Interviewer: How does a nanobody grip a largely helical site where greasy methionines and leucines lie among acidic side chains? The target is a Phd/YefM family antitoxin from Lactiplantibacillus.

Target sequence: MRAVPYNQFQRNLSNYMKQVNHDSDSLLVTTKQPENAIVVIGKRDYDAMQETMYLLSSEKTHAEINRGAAQFNDHSGG

Starting nanobody: DVQLVESGGGLVQPGGSLRLSCAASGRTFSKNVMGWFRQAPGKAREFVVAINPFGGTVDAVSLEGRFTISRDNAKNTVYLQINSLRPEDTAVYYCASIRAIRLRSSGRPVLKAYWGQGTLVTVSS

Predicted starting complex, target first:
Amino acid sequence: MRAVPYNQFQRNLSNYMKQVNHDSDSLLVTTKQPENAIVVIGKRDYDAMQETMYLLSSEKTHAEINRGAAQFNDHSGG
Amino acid sequence: DVQLVESGGGLVQPGGSLRLSCAASGRTFSKNVMGWFRQAPGKAREFVVAINPFGGTVDAVSLEGRFTISRDNAKNTVYLQINSLRPEDTAVYYCASIRAIRLRSSGRPVLKAYWGQGTLVTVSS
């Protein structure tokens, strides 16, 4: 996880937002007070993570999981 | 890509405890849901427990909380603590990196998983 000081993040906010989304990576925004630090992730990655946890809470989904790319019945290009 | 290597399996007695480890490599560990599954001989693979990058968990209700997942992001490692082991816990345990994706044809969400090779846990009296 890449760390960025608050003032650098504030000064370059638009560019960091682009980097987070483009690189599919996260940032730790640091401050002088460590308890005020935040983690920044892209909306797309956050949504995928939340949807993953939701689907795993369903017992129907458990039966569909298997090796590999296991759960799509319709592969790319097909 | 992600590579997953499980370790820590072995022979244990009923009532014992065991800690499995899963070392992950690749860029997806820090953003993916990590999970443990198991497969007993002749049975389908079964969900055990999963953890998101921020420590939130979901577990299979039927396992009565005997399985605890944790993650160490500094080591890119996920752990499974198995307590109060029973003979029915005998299985190959698989680590997985899991992400929801959308099917191109229907738009339906499905789970895509990358699997490790598995580690065998045998519980016998």

Designer: It has to cover the nonpolar patches while accommodating the charges around them. Every structure and binding outcome here comes from computation, not experiment. Numbering runs sequentially along each chain, with no antibody scheme. Substituted residues are the binder's, and the residues they touch are the target's.

Interviewer: What does R104Y do, at a CDR3 position with no steady contact?

Designer: Predicted affinity is essentially unchanged, so the start remains the working design. The tyrosine finds no steady partner either, though binder Y114 gains a hydrogen bond to the backbone of G77.

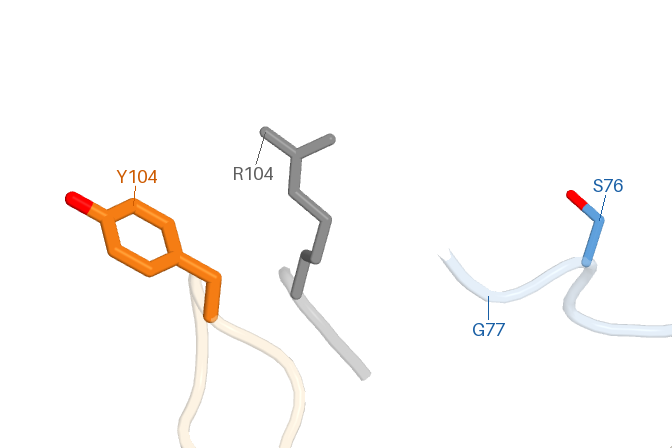
Binder R104Y is shown with target S76 and G77, the old side chain in gray, the new in orange and target residues in blue. Here and below, any dashes link polar atoms that lie close in one sampled model; the text counts only contacts that most of the models share.

Interviewer: And K31T with K112N? In CDR1, K31 touches S24 and D45 and hydrogen-bonds to the S24 backbone; K112 in CDR3 has no steady partner.

Designer: Predicted affinity rises, and this becomes the working design. T31 keeps those contacts and adds D25 and I41, while N112 meets F72. Compact threonine may fit this polar and nonpolar junction better, but either substitution could be responsible.

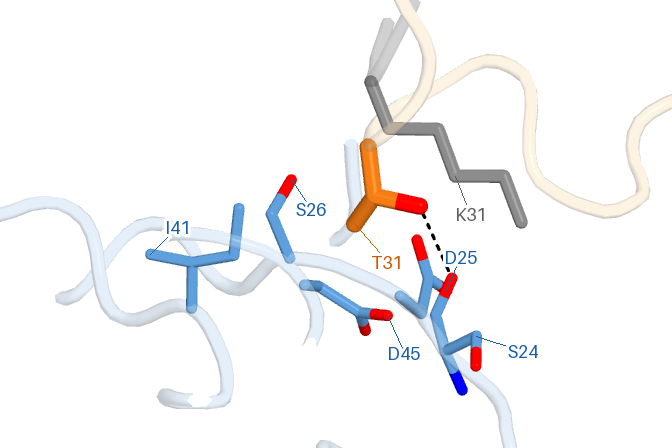
Binder K31T is shown with target S24, D25, S26, I41 and D45.

Interviewer: Take V33T, P109K, N112E and Y114V. V33 rests on M49, T52 and M53, P109 on E51 and N112 on F72; Y114 grazes S76.

Designer: Predicted binding is weaker. The pose shifts, T33 loses both methionines, and E112 and V114 lack steady contacts. K109 forms a salt bridge with E51 as binder R102 loses its own. A hydroxyl may suit the methionine patch poorly.

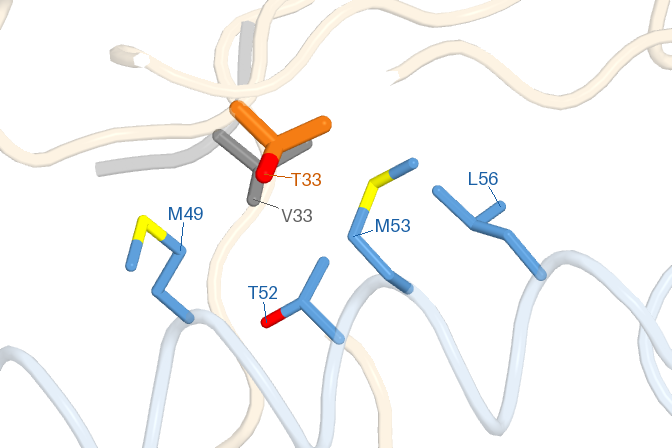
Binder V33T is shown with target M49, T52, M53 and L56.

Interviewer: What about V33S, N52V, V110A and A113E? V33 and CDR2's N52 share those methionines, V110 has no steady contact, and A113 brushes F72.

Designer: Predicted affinity falls sharply. In a shifted pose, S33 only skims T52 and V52 keeps just M53, while A110 and E113 make glancing contacts. Uncovering the nonpolar patch is a plausible cost.

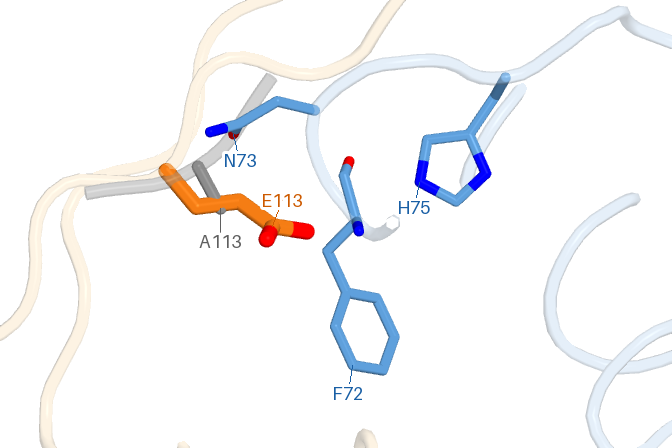
Binder A113E is shown with target F72, N73 and H75.

Interviewer: Consider S30E, V33T, A100T and L111R. S30 hydrogen-bonds to D25 and S26, V33 covers the methionines, A100 meets E51 and T52, and L111 contacts T52, L55, L56 and I65.

Designer: The loss in predicted affinity is large, and the pose moves. E30 bonds to M1 and S26, T100 to T52, and R111 pairs with E64. Yet R111 leaves the leucines and T33 the methionines, so polar gains apparently cannot replace that packing.

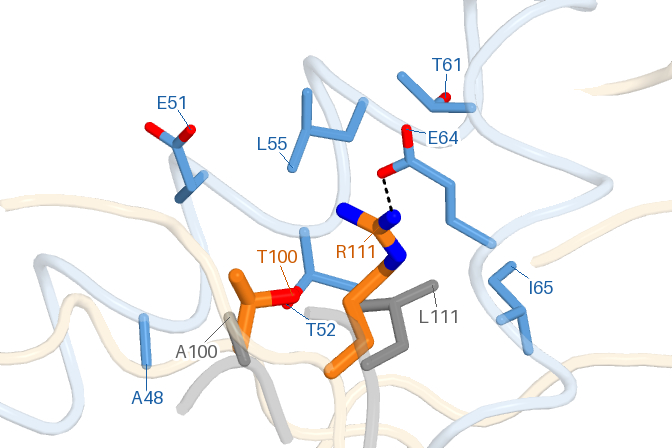
Binder L111R and A100T are shown with target A48, E51, T52, L55, T61, E64 and I65.

Interviewer: How does P109I fare alone, where proline lies against E51?

Designer: Predicted binding holds about level, and the working design stays. Isoleucine occupies the same spot. Binder S30 gains a hydrogen bond to S26, while binder R102 loses its E51 salt bridge.

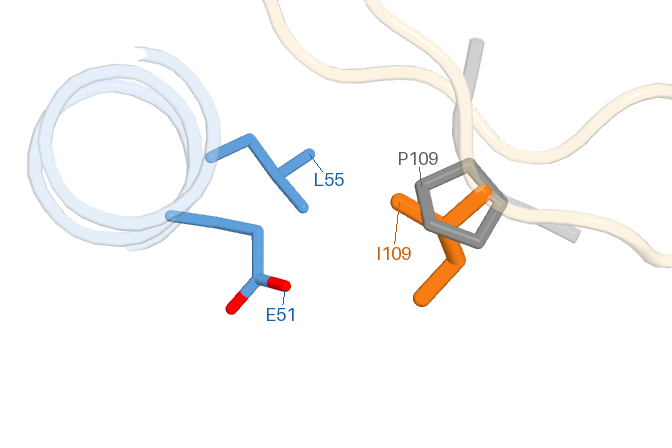
Binder P109I is shown with target E51 and L55.

Interviewer: Suppose we combine S30F, P53K, R99T and P109M. S30 bonds to D25 and S26, P53 touches M49, R99 forms a salt bridge with D45, and P109 touches E51.

Designer: Predicted affinity decreases. K53 and M109 keep the old partners, but F30 cannot make serine's side-chain bonds and T99 loses the salt bridge. Binder T31 also loses its S24 bond, suggesting a loosened CDR1.

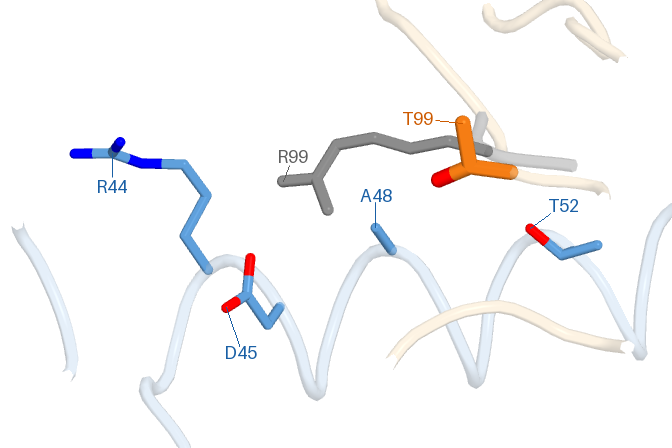
Binder R99T is shown with target R44, D45, A48 and T52.

Interviewer: And T31S, R99K, R102T and P109K? T31 sits among S24, D25, I41 and D45; the arginines pair with D45 and E51 respectively, and P109 also touches E51.

Designer: This variant's predicted binding is weaker. S31 retains the S24 bond and I41 but packs less widely, presumably for want of threonine's methyl. Both arginine salt bridges vanish, and K109's new one with E51 seems insufficient compensation.

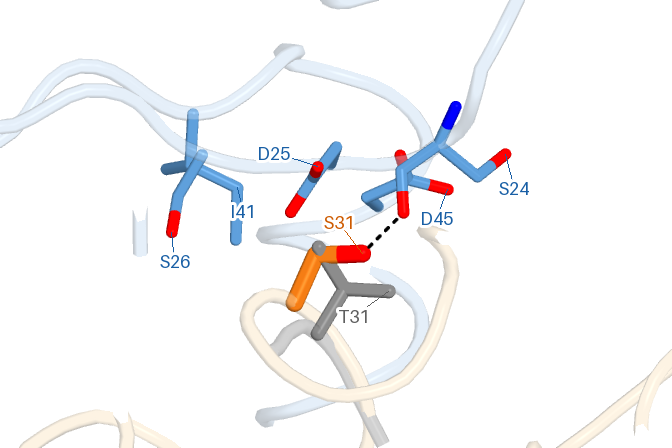
Binder T31S is shown with target S24, D25, S26, I41 and D45.

Interviewer: What happens with N32Y, N52D, A100R and P109I? N32 has no steady partner, N52 touches the methionines, A100 meets E51 and T52, and P109 meets E51.

Designer: Predicted affinity increases, giving a new working design with a different pose. Y32 reaches S24, D52 keeps the methionines, and R100 rests on A48. I109 moves to T61, E64 and A70 and bonds backbone to backbone with Q71, while binder framework residues E46 and F47 engage N66. Since P109I alone is neutral, the gain appears to need the other substitutions.

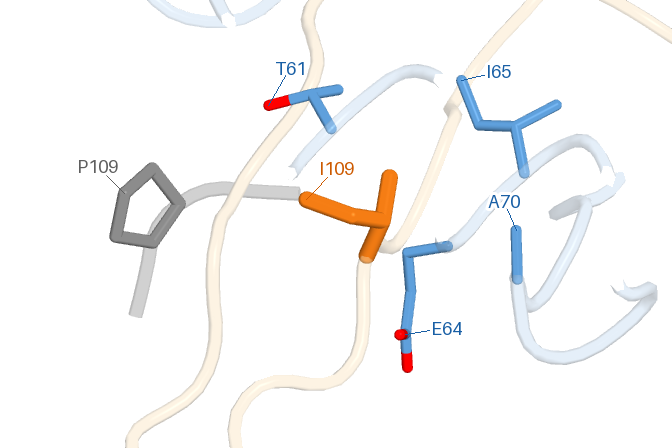
Binder P109I is shown with target T61, E64, I65 and A70, the old binder overlaid on the new pose.

Interviewer: From there, what of S30D with G107K? S30 bonds to D25 and S26; G107 grazes E64.

Designer: Predicted binding is much weaker. The pose shifts, D30 touches only M1, K107 finds no steady partner, and binder R27 leaves D23 and D25. Aspartate may be repelled by that acidic stretch, though losing glycine's flexibility could also matter.

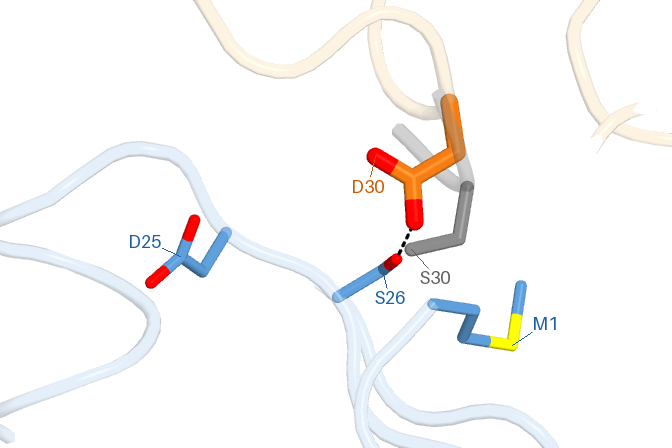
Binder S30D is shown with target M1, D25 and S26.

Interviewer: How about I109P with N112Y? I109 has the Q71 backbone bond, and N112 now bonds to N73 and touches H75.

Designer: Predicted affinity falls steeply. The pose changes, with P109 back at E51 and L55, and Y112 on F72. Proline has no backbone NH and restricts the loop, which probably disfavors pairing with Q71, but the N73 bond goes too.

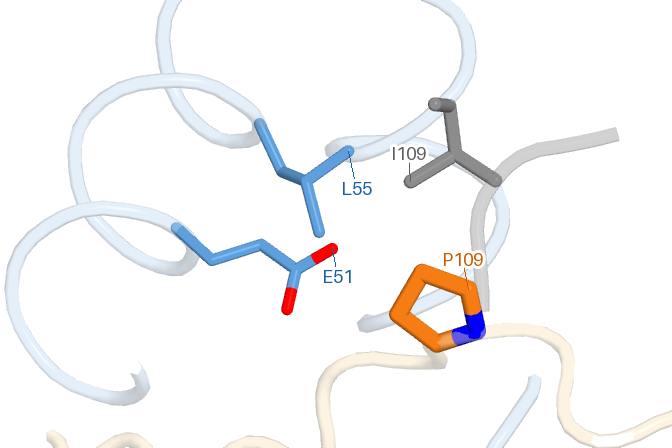
Binder I109P is shown with target E51 and L55, the old binder overlaid on the new pose.

Interviewer: What if T31K and N112K restore the lysines? T31 contacts S24, D25 and I41, and N112 contacts N73 and H75.

Designer: Here predicted affinity decreases greatly, and the binder shifts. K31 keeps only the S24 backbone bond, and K112 hardly reaches F72. Shorter polar side chains seem to fit better, though the two effects remain inseparable.

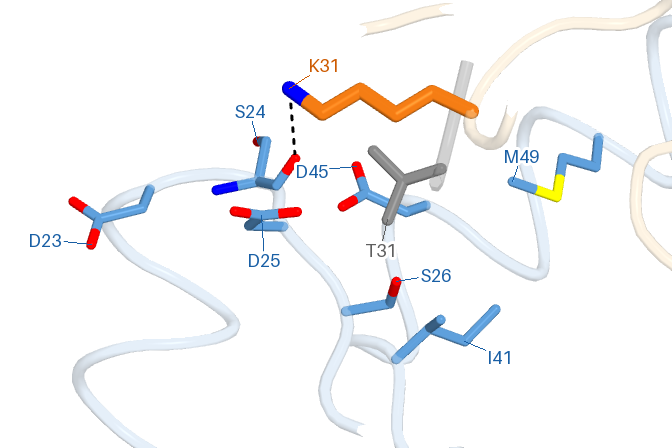
Binder T31K is shown with target D23, S24, D25, S26, I41, D45 and M49.

Interviewer: And L111R alone? L111 now lies on F72, its backbone bonded to Q71 and N73.

Designer: Predicted affinity falls. Arginine merely brushes I65, Q71 and N73, and the backbone bonds disappear, as do the framework contacts with N66. Leucine against the aromatic ring probably holds this segment in register.

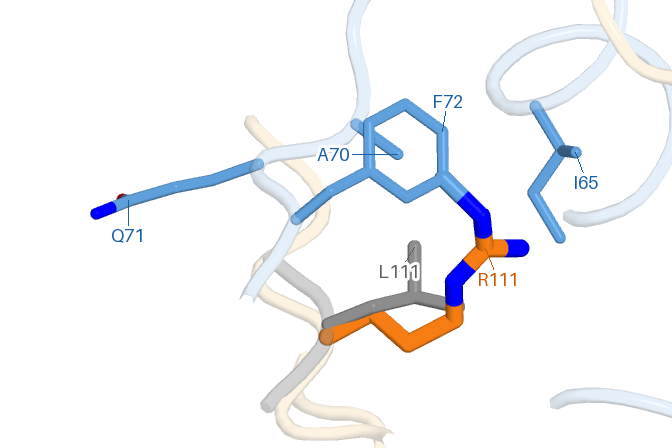
Binder L111R is shown with target I65, A70, Q71 and F72.

Interviewer: What does V33I do, where valine covers M49, T52 and M53?

Designer: Binding is predicted to be weaker. Isoleucine touches the same residues, so the contacts offer no explanation. Its extra bulk may crowd a snug site.

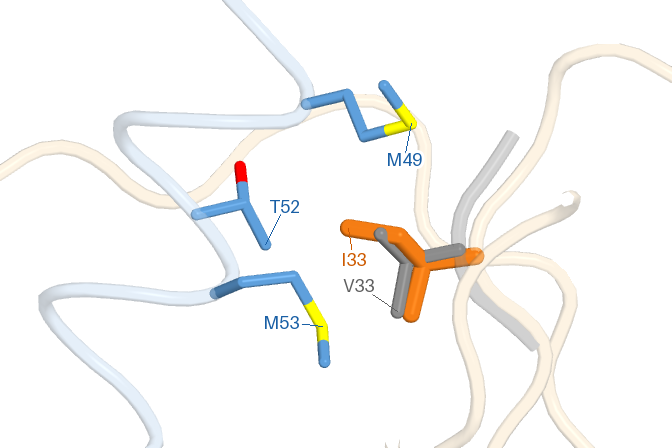
Binder V33I is shown with target M49, T52 and M53.

Interviewer: Take R27N, S30R, T31V and I109S. R27 forms a salt bridge with D23, S30 and T31 bond to the S24 to S26 loop, and I109 contacts T61, E64, A70 and Q71.

Designer: Predicted affinity drops a long way. The pose shifts, all three new CDR1 residues lack steady contacts, and S109 bonds to E51 instead. Both ends of the interface seem to lose their anchors.

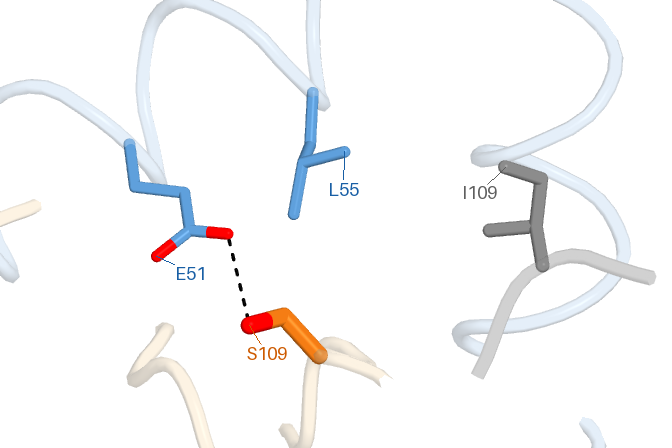
Binder I109S is shown with target E51 and L55, the old binder overlaid on the new pose.

Interviewer: What about T28H, F54M, I98Q and Y114Q? T28 skims D23 and S24, F54 lies on M49, I98 on T52, and Y114 on H75.

Designer: Predicted binding is far weaker. H28 gains backbone partners in D23 and S24, and M54 and Q114 keep their neighbors, but Q98 only grazes T52 and L56. Losing aromatic and aliphatic surface may be the cost, although no single culprit emerges.

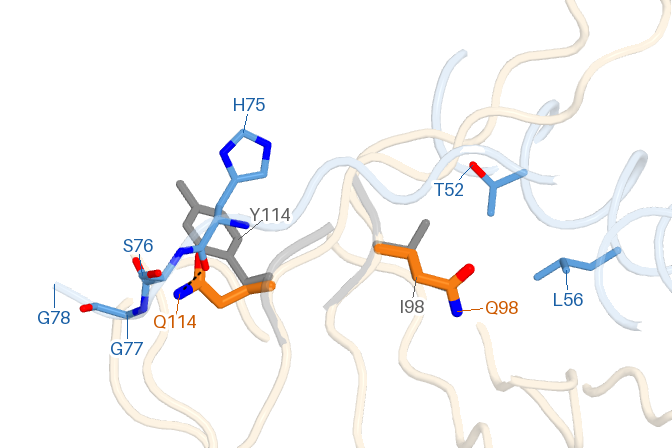
Binder Y114Q and I98Q are shown with target T52, L56, H75, S76, G77 and G78.

Interviewer: And R99Q? In this pose, R99 just brushes A48, T52 and H75.

Designer: Predicted affinity rises, and the substitution is kept. Glutamine also makes little contact, while binder S30 and T31 rearrange their bonds around S26. The contacts give no clear cause; with the D45 salt bridge already gone, shedding an unpaired charge may help.

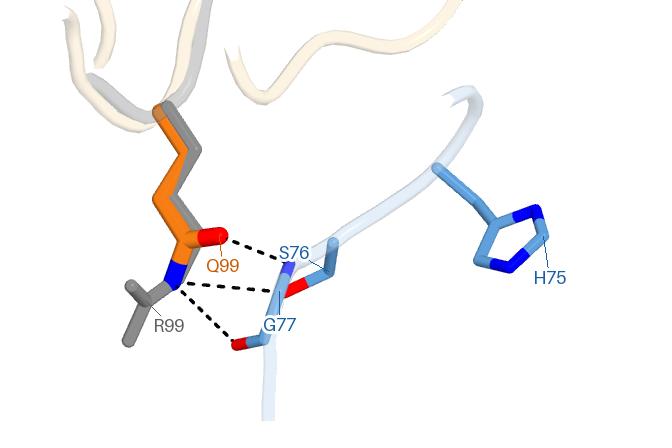
Binder R99Q is shown with target H75, S76 and G77.

Interviewer: Which design comes out best?

Designer: That last variant, carrying K31T, N32Y, N52D, R99Q, A100R, P109I and K112N. Its predicted binding is far stronger than the start's, with a confidently modelled interface.

Final sequence: DVQLVESGGGLVQPGGSLRLSCAASGRTFSTYVMGWFRQAPGKAREFVVAIDPFGGTVDAVSLEGRFTISRDNAKNTVYLQINSLRPEDTAVYYCASIQRIRLRSSGRIVLNAYWGQGTLVTVSS

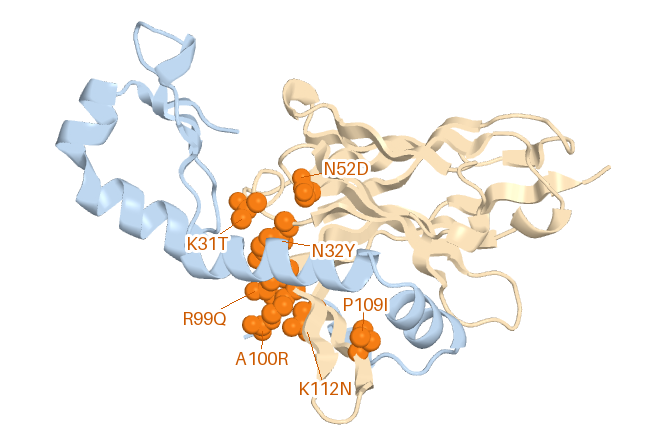
The whole final complex shows the target in pale blue, the binder in pale orange and side chains differing from the start as orange spheres.

Interviewer: What does this target want from a binder?

Designer: The predictions favor a nonpolar center, with binder V33, F54, V58 and I101 covering the target surface around M49, T52, M53 and L56. At one end, they favor binder R27 against target D23, and small hydroxyl-bearing S30 and T31 along target S24 to S26. At the other, binder I109, L111 and A113 pair their backbones with target Q71, N73 and H75, supported by leucine on target F72 and binder N112 bonding to target N73. Neutral glutamine suits binder position 99 in this pose.

They disfavor arginine at binder position 111 and isoleucine at 33. Less certainly, since these come in combinations, they argue against polar residues at 33, charged or bulky ones at 30, lysines at 31 and 112, and proline at 109 once the backbone pairing forms.